The target is a bacterial toxin, and the binder is a 64-residue helical minibinder.

Target sequence: MKFDFNHEKNEKIFLERGITFCDVIEAIADKGILLNFDNPNKEKYPNQKILIVNVNDYAYCVPYVIQEGDTWFLKTIYPSRKFKKLIGGQPDEKI

The site on the toxin has two parts: a strand from L34 to D38 leading into a loop at P40, and a helix spanning K82 to G88.

Starting binder: MSPAERRLIRQLNDALELAFRDGKLQEAIAEAKGLLRIHQRRGDPRLVEIAQWILDLLESFENQ

Predicted structure:
């Protein structure tokens, strides 16, 4: 698959939250996708899916839609407290 | 994460798809309750904690 996004939105998210879609794409390449599921709000977002990713030890929700050619078009980025349990403080298997 | 913990997170993703792709939130909750009961019987506190978190997460969507 390929990733794409709106560049004006990317700039707005950077100004508001200090994070970019490039940071998300790099985190996916480095650590993978933690969760990938359909947006619960099917009435408003019937074709949108949500990625949960670990960017700099924070859990982020990344809504996206699938476009032609298996292109994942990223809509926005926001931090998520719901999924914080997926983020480990230590990579070590000891407690 | 341990292999058992990773298995639980995969089960969470399956439950989220059942809930929101298939429209079967209550069925996903019932499965999560069963999963919690299994780990409670086996007596592994870490897996019980994660399974409880999964159940609480799915139940949080009931108010939507």
């Amino acid at each position: 698959m390929k990733f794409d996004f709106n560049h004006e939105k990317n700039e707005k998210i950077f100004l508001e939250r200090g994070i970019t879609f490039c940071d998300v794409i790099e985190a996916i390449a480095d650590k993978g996708i933690l969760l990938n599921f359909d947006n619960p709000n099917k009435e408003k977002y019937p074709n949108q899916k949500i990625l949960i990713v670990n960017v700099n030890d924070y859990a982020y929700c990344v809504p996206y839609v699938i476009q032609e050619g298996d292109t994942w078009f990223l809509k926005t980025i926001y931090p998520s407290r719901k999924f914080k349990k997926l983020i480990g403080g230590q990579p070590d298997e000891k407690i | 994460m341990s292999p058992a913990e990773r298995r639980l997170i995969r089960q969470l993703n399956d439950a989220l798809e059942l809930a929101f792709r298939d429209g079967k939130l209550q069925e996903a909750i019932a499965e999560a309750k069963g999963l919690l009961r299994i780990h409670q019987r086996r007596g592994d506190p870490r897996l019980v904690e994660i399974a409880q978190w999964i159940l609480d997460l799915l139940e949080s969507f009931e108010n939507q």

Binder helix 1 lies mainly along the strand, and helix 3 faces the target helix. All structures here are model-generated, and the binding effects are predicted from them rather than measured. Each trial makes one mutation in the template, meaning the best binder so far.

## Trial 1: F20L

F20, on binder helix 1, rests against target D38 and P40. Scoring places F20L far below the template. The variant has no reliable pose, so any explanation is tentative, but leucine may be a poor substitute for a flat ring against proline.

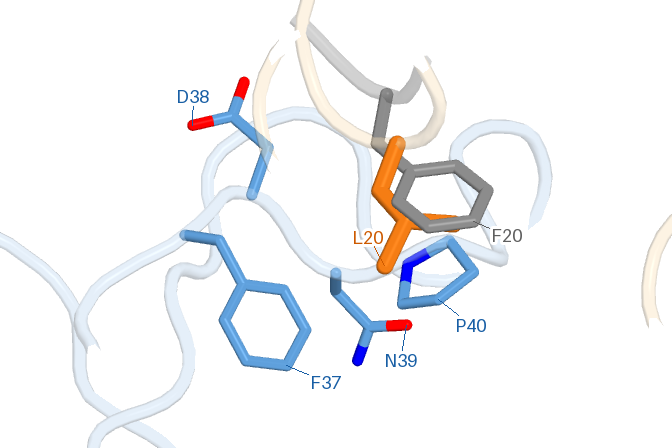
F20L overlaid on the template pose near target F37, D38 and P40, with the old side chain gray, the new one orange and target residues blue. In every panel, a dashed line is a polar contact in that particular model; the text goes by what most predictions agree on, which may be fewer bonds.

## Trial 2: R21M

Binder R21 lies against target D38. When introduced, R21M is predicted to impair binding severely, and the binder's placement becomes uncertain. Methionine keeps much of the length but drops the positive charge, which may matter beside an aspartate.

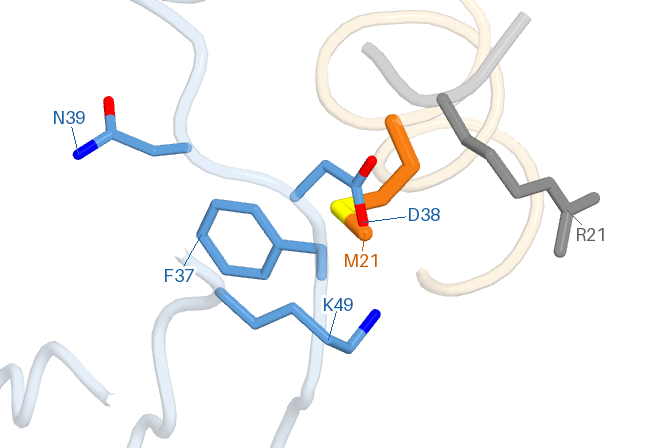
R21M overlaid on the template pose near target F37, D38, N39 and K49.

## Trial 3: N13E

N13, on helix 1, touches target L35 and hydrogen-bonds to the backbone of N36. With N13E, predicted association is strongly disfavored relative to the template. No dependable pose emerges. Glutamate is longer, charged and unable to donate a hydrogen bond, so it plausibly cannot replace the amide.

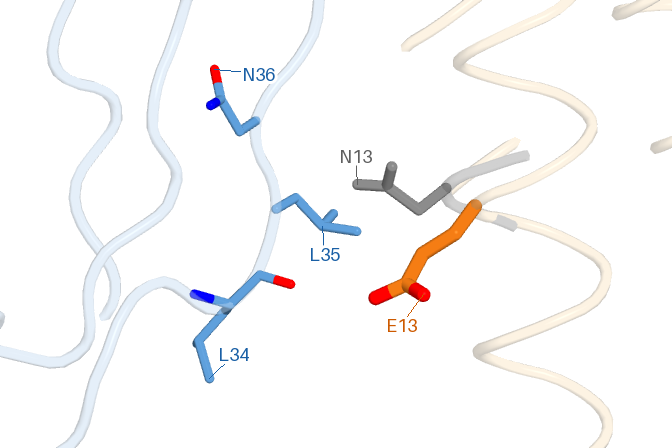
N13E beside target L34, L35 and N36.

## Trial 4: E17Y

One helical turn along, binder E17 only grazes target N36. Carrying E17Y, the binder is expected to be much weaker than the template. It cannot be placed with confidence, but a bulky ring may not fit this close to the strand.

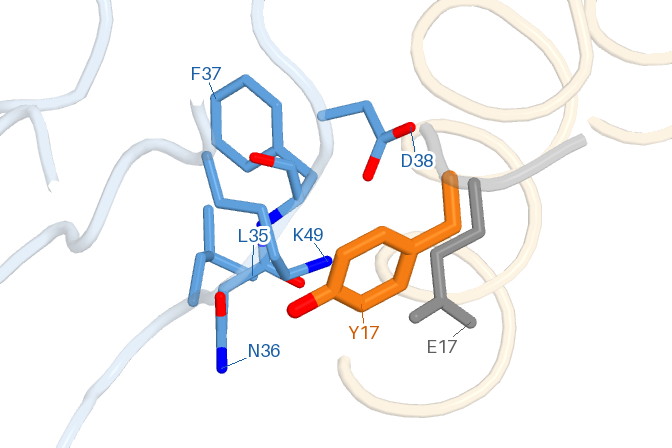
E17Y overlaid on the template pose near target L35 to D38 and K49.

## Trial 5: F20V

F20V puts a small, branched side chain in place of the ring touching target D38 and P40. Predicted binding is far looser than the template's, and the pose is unresolved. Valine probably lacks the reach, and it is also a poor helix former.

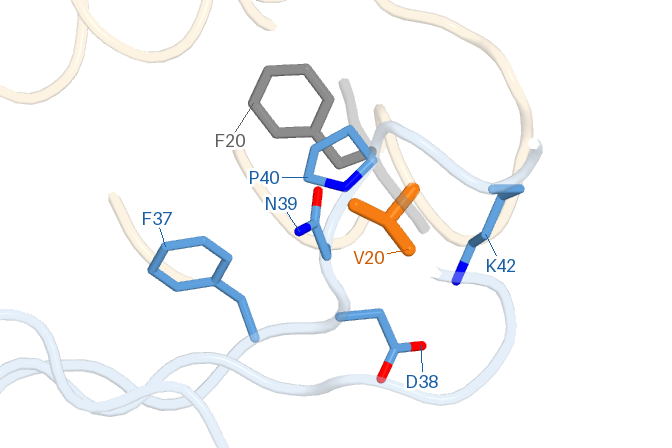
F20V beside target F37 to P40 and K42.

## Trial 6: E17N

E17N swaps the glutamate brushing target N36 for a shorter, neutral amide. Against the template, its computed binding is far better, and E17N is carried forward.

N17 hydrogen-bonds to the backbone of target N36 and D38 and sits against F37. Binder F20 also picks up target F37, while binder F61 leaves P40. An amide can both donate and accept hydrogen bonds, which likely suits the exposed backbone of a strand.

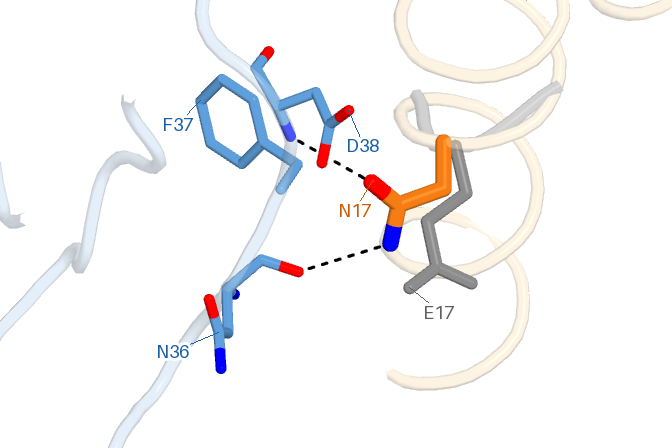
E17N beside target N36, F37 and D38.

## Trial 7: F20R

In the new template, binder F20 contacts target F37, D38 and P40. The prediction puts F20R far below the template, with no trustworthy pose. Although D38 is acidic, a flexible, charged side chain probably suits the neighboring nonpolar rings poorly.

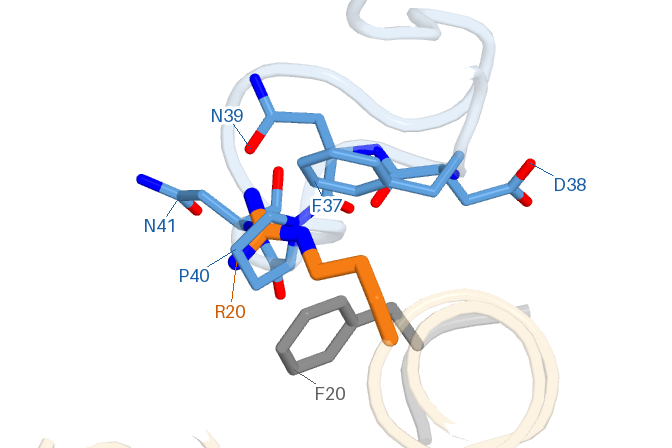
F20R overlaid on the template pose near target F37 to N41.

## Trial 8: L12Y

L12, on helix 1, makes a hydrophobic contact with target L35. Introducing L12Y sharply impairs modelled binding. Y12 finds no consistent partner. Binder I9 reaches L35 and contacts form with the target loop, but binder L57, S60 and F61 all lose target K82. The larger ring may force the binder to sit differently.

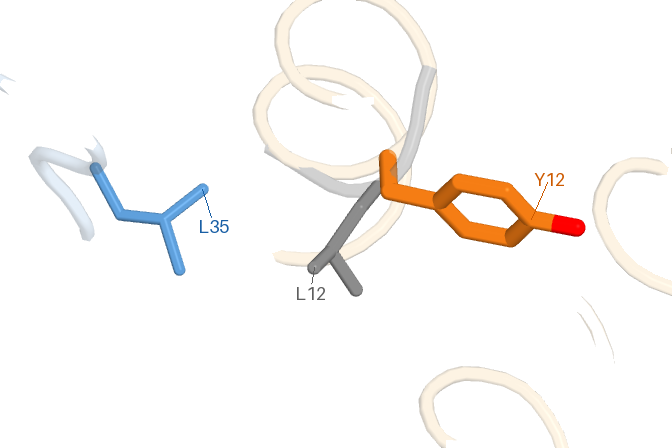
L12Y beside target L35.

## Trial 9: F20M

F20M replaces the ring against target F37, D38 and P40 with a flexible hydrophobic chain. Computed association is heavily disfavored relative to the template. M20 keeps D38 and P40 and adds a backbone hydrogen bond to target K42, but loses F37. Binder R21 also comes near the like-charged target K49, and either change could contribute.

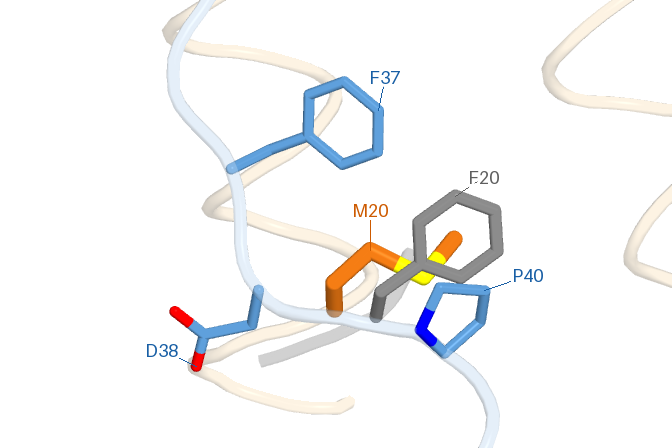
F20M beside target F37, D38 and P40.

## Trial 10: N17V

Binder N17 bonds to the backbone of target N36 and D38 and touches F37. With N17V, the binder is predicted to be much weaker than the template. V17 merely skims N36 and F37. Its side chain cannot hydrogen-bond, which supports the idea that the amide's backbone bonds are what count here.

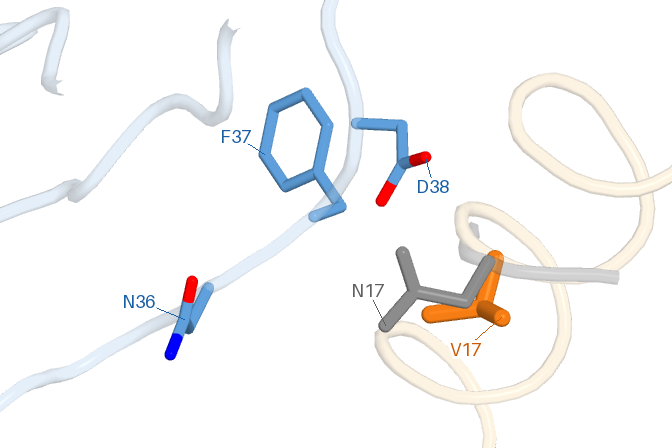
N17V beside target N36, F37 and D38.

## Trial 11: F20H

F20H offers a smaller, polar ring where phenylalanine meets target F37, D38 and P40. Modelled binding comes out far looser than the template's. H20 retains F37 and P40 but loses D38, and binder S60 and F61 release target K82. Aromaticity alone appears insufficient.

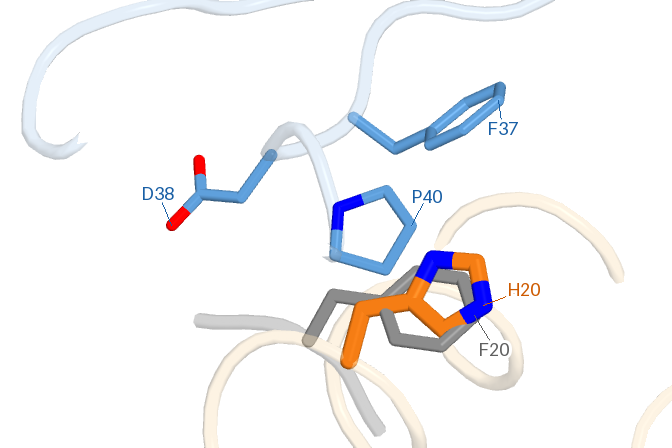
F20H beside target F37, D38 and P40.

## Trial 12: F20Y

F20Y adds just a hydroxyl to the ring lying on target F37, D38 and P40. Its predicted binding is judged far worse than the template's. Y20 keeps F37 and P40 and gains a backbone hydrogen bond to target K42, but loses D38, while binder S60 loses target K82. The hydroxyl may be hard to accommodate, though these contacts hardly explain so large a drop.

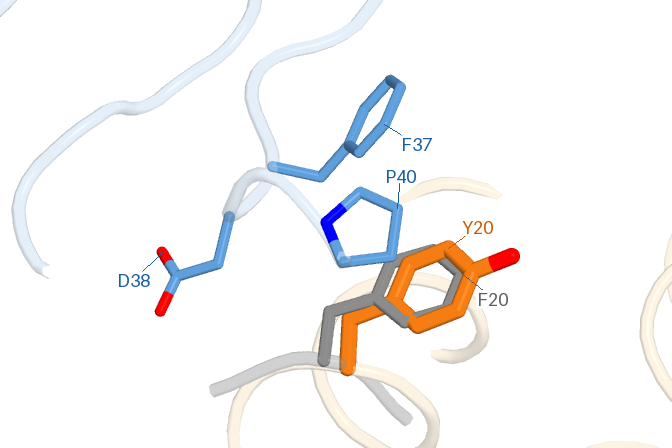
F20Y beside target F37, D38 and P40.

## Trial 13: L57M

On helix 3, binder L57 leans on target K82 and F83. Scoring places L57M below the template. M57 touches the same residues, while binder L16 loses target L35. The local contacts give no clear reason, although ordering a more flexible side chain may carry a cost.

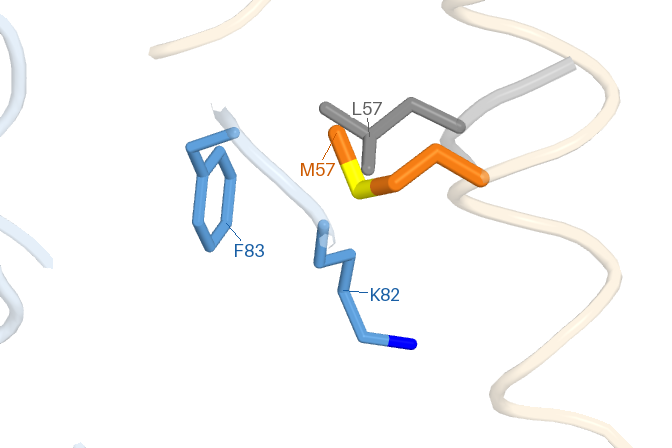
L57M beside target K82 and F83.

## Trial 14: L16Y

L16, on helix 1, nestles against target L35 and F37. When introduced, L16Y is predicted to impair binding greatly. The pose becomes uncertain, perhaps because tyrosine is too large and polar for this hydrophobic patch.

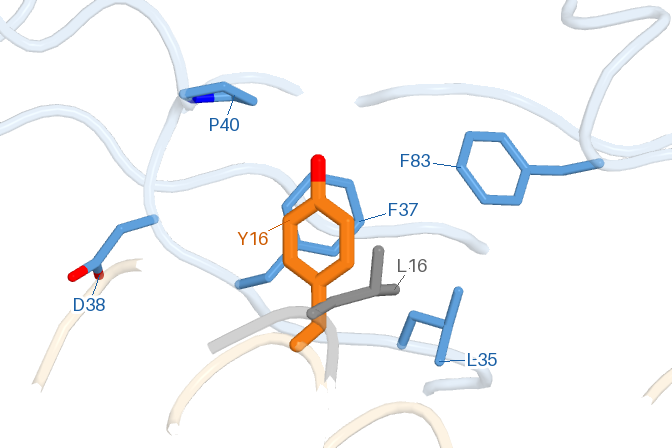
L16Y beside target L35, F37, D38, P40 and F83.

## Trial 15: E49W

Binder E49, on helix 3, touches target K85 and forms a salt bridge with it. For E49W, predicted association is disfavored relative to the template. W49 contacts target K85 and P91, but the salt bridge is gone, and binder S60 and F61 lose target K82. The added surface apparently does not repay those losses.

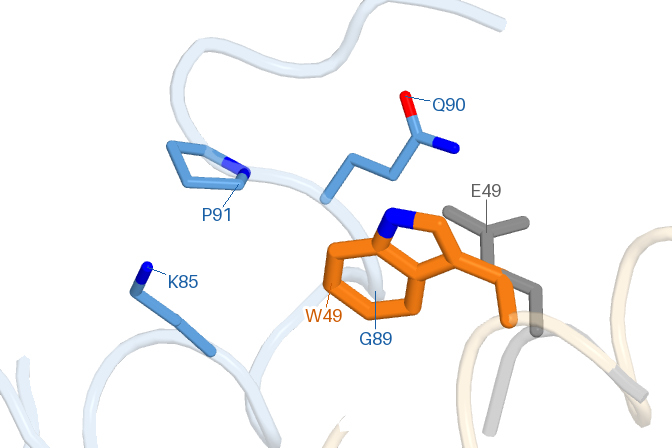
E49W beside target K85, G89, Q90 and P91.

## Trial 16: R46N

Binder R46, also on helix 3, holds its positive charge near target K85. Carrying R46N, the binder is expected to bind about as well as the template, which keeps R46. N46 has no lasting target contact, and binder L16 loses target L35. Any relief from repulsion seems small or offset.

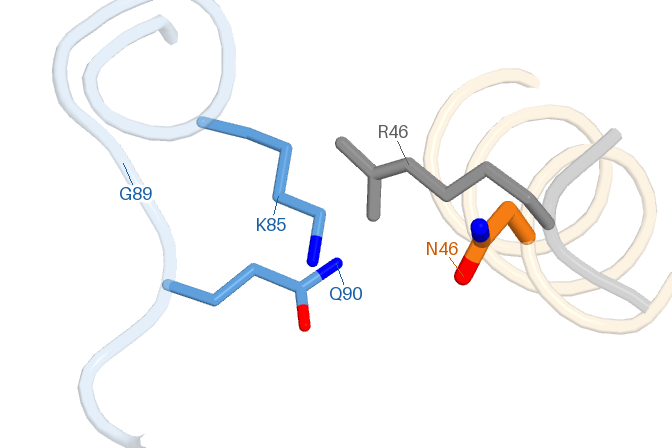
R46N beside target K85, G89 and Q90.

## Trial 17: N13I

N13I puts a hydrophobic side chain where the amide touches target L35 and bonds to the N36 backbone. Predicted binding is far looser than the template's. The binder shifts, I13 meets target L86, and binder N17 loses both backbone bonds and its contact with target F37. This suggests that N13 keeps helix 1 aligned with the strand.

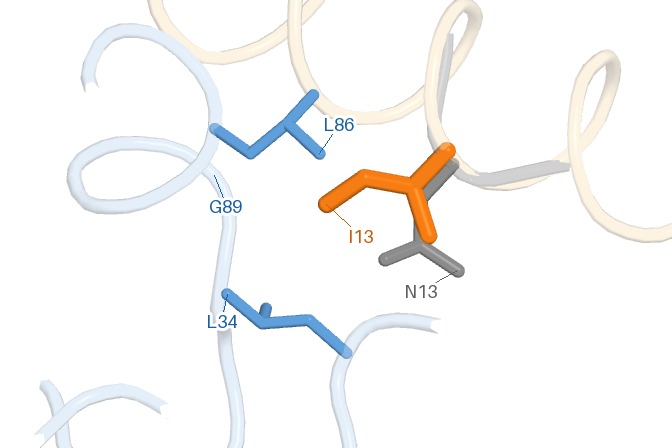
N13I near target L34, L86 and G89, with the previous binder overlaid on the new pose.

## Trial 18: F61W

Near the end of helix 3, binder F61 contacts target K82. Against the template, the computed binding of F61W is worse. W61 moves to target P40, and binder L57 and S60 lose K82. Binder F20, R46 and W53 gain contacts, but these apparently fail to compensate for the rearrangement around the larger ring.

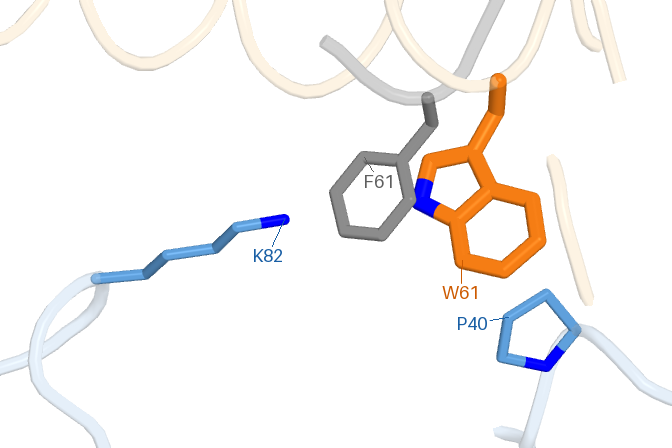
F61W beside target P40 and K82.

## Trial 19: L12V

L12V shortens the helix 1 side chain resting on target L35. The prediction places it above the template, so it is kept.

V12 still touches L35. Binder R46 now hydrogen-bonds to the backbone of target K85 and L86, and binder F20 gains a backbone bond to target K42. The binder gives up the E49 salt bridge, along with the S60 and F61 contacts to target K82. A smaller side chain may let it settle more comfortably, though this mixed exchange points to no single cause.

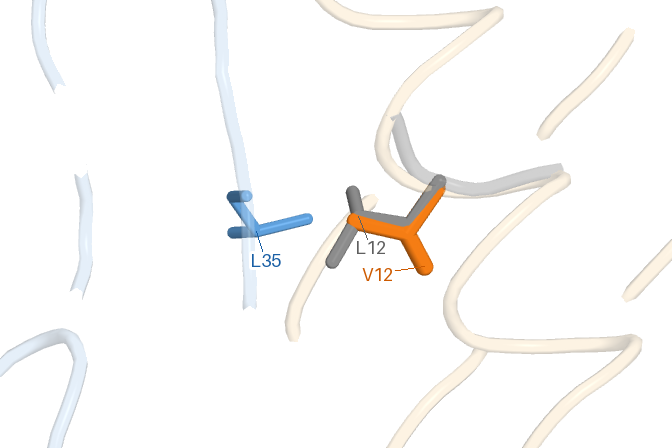
L12V beside target L35.

## What the predictions favor

The best design of the series carries E17N and L12V. It is predicted to bind far better than the start, with a confidently modelled interface.

Final binder: MSPAERRLIRQVNDALNLAFRDGKLQEAIAEAKGLLRIHQRRGDPRLVEIAQWILDLLESFENQ

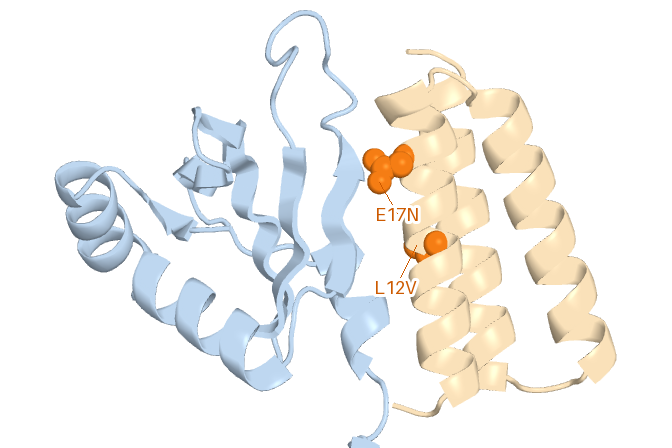
The final complex, with the target pale blue, the binder pale orange and side chains that differ from the start as orange spheres.

Along the target strand, the predictions favor short, neutral amides at binder positions 13 and 17, where asparagines bond to the backbone of target N36 and D38. Around them, they favor closely sized hydrophobic residues: valine at 12 against target L35, leucine at 16 against L35 and F37, and phenylalanine at 20 against F37, D38 and P40. Arginine is preferred to methionine at 21, beside target D38.

The target helix is covered by binder I9, I50, W53 and L57, with R46 bonding to its backbone. W53 spans target K82, F83, K85 and L86, but its role, like those of I9 and I50, is inferred from contacts alone. Position 46 tolerates asparagine.

The predictions argue most strongly against replacing binder N13, N17 or F20, and against tyrosine at 12, 16 or 17. Tryptophan at 49 or 61 and methionine at 57 carry smaller penalties. At this site, close fit and backbone hydrogen bonds appear to matter more than added bulk.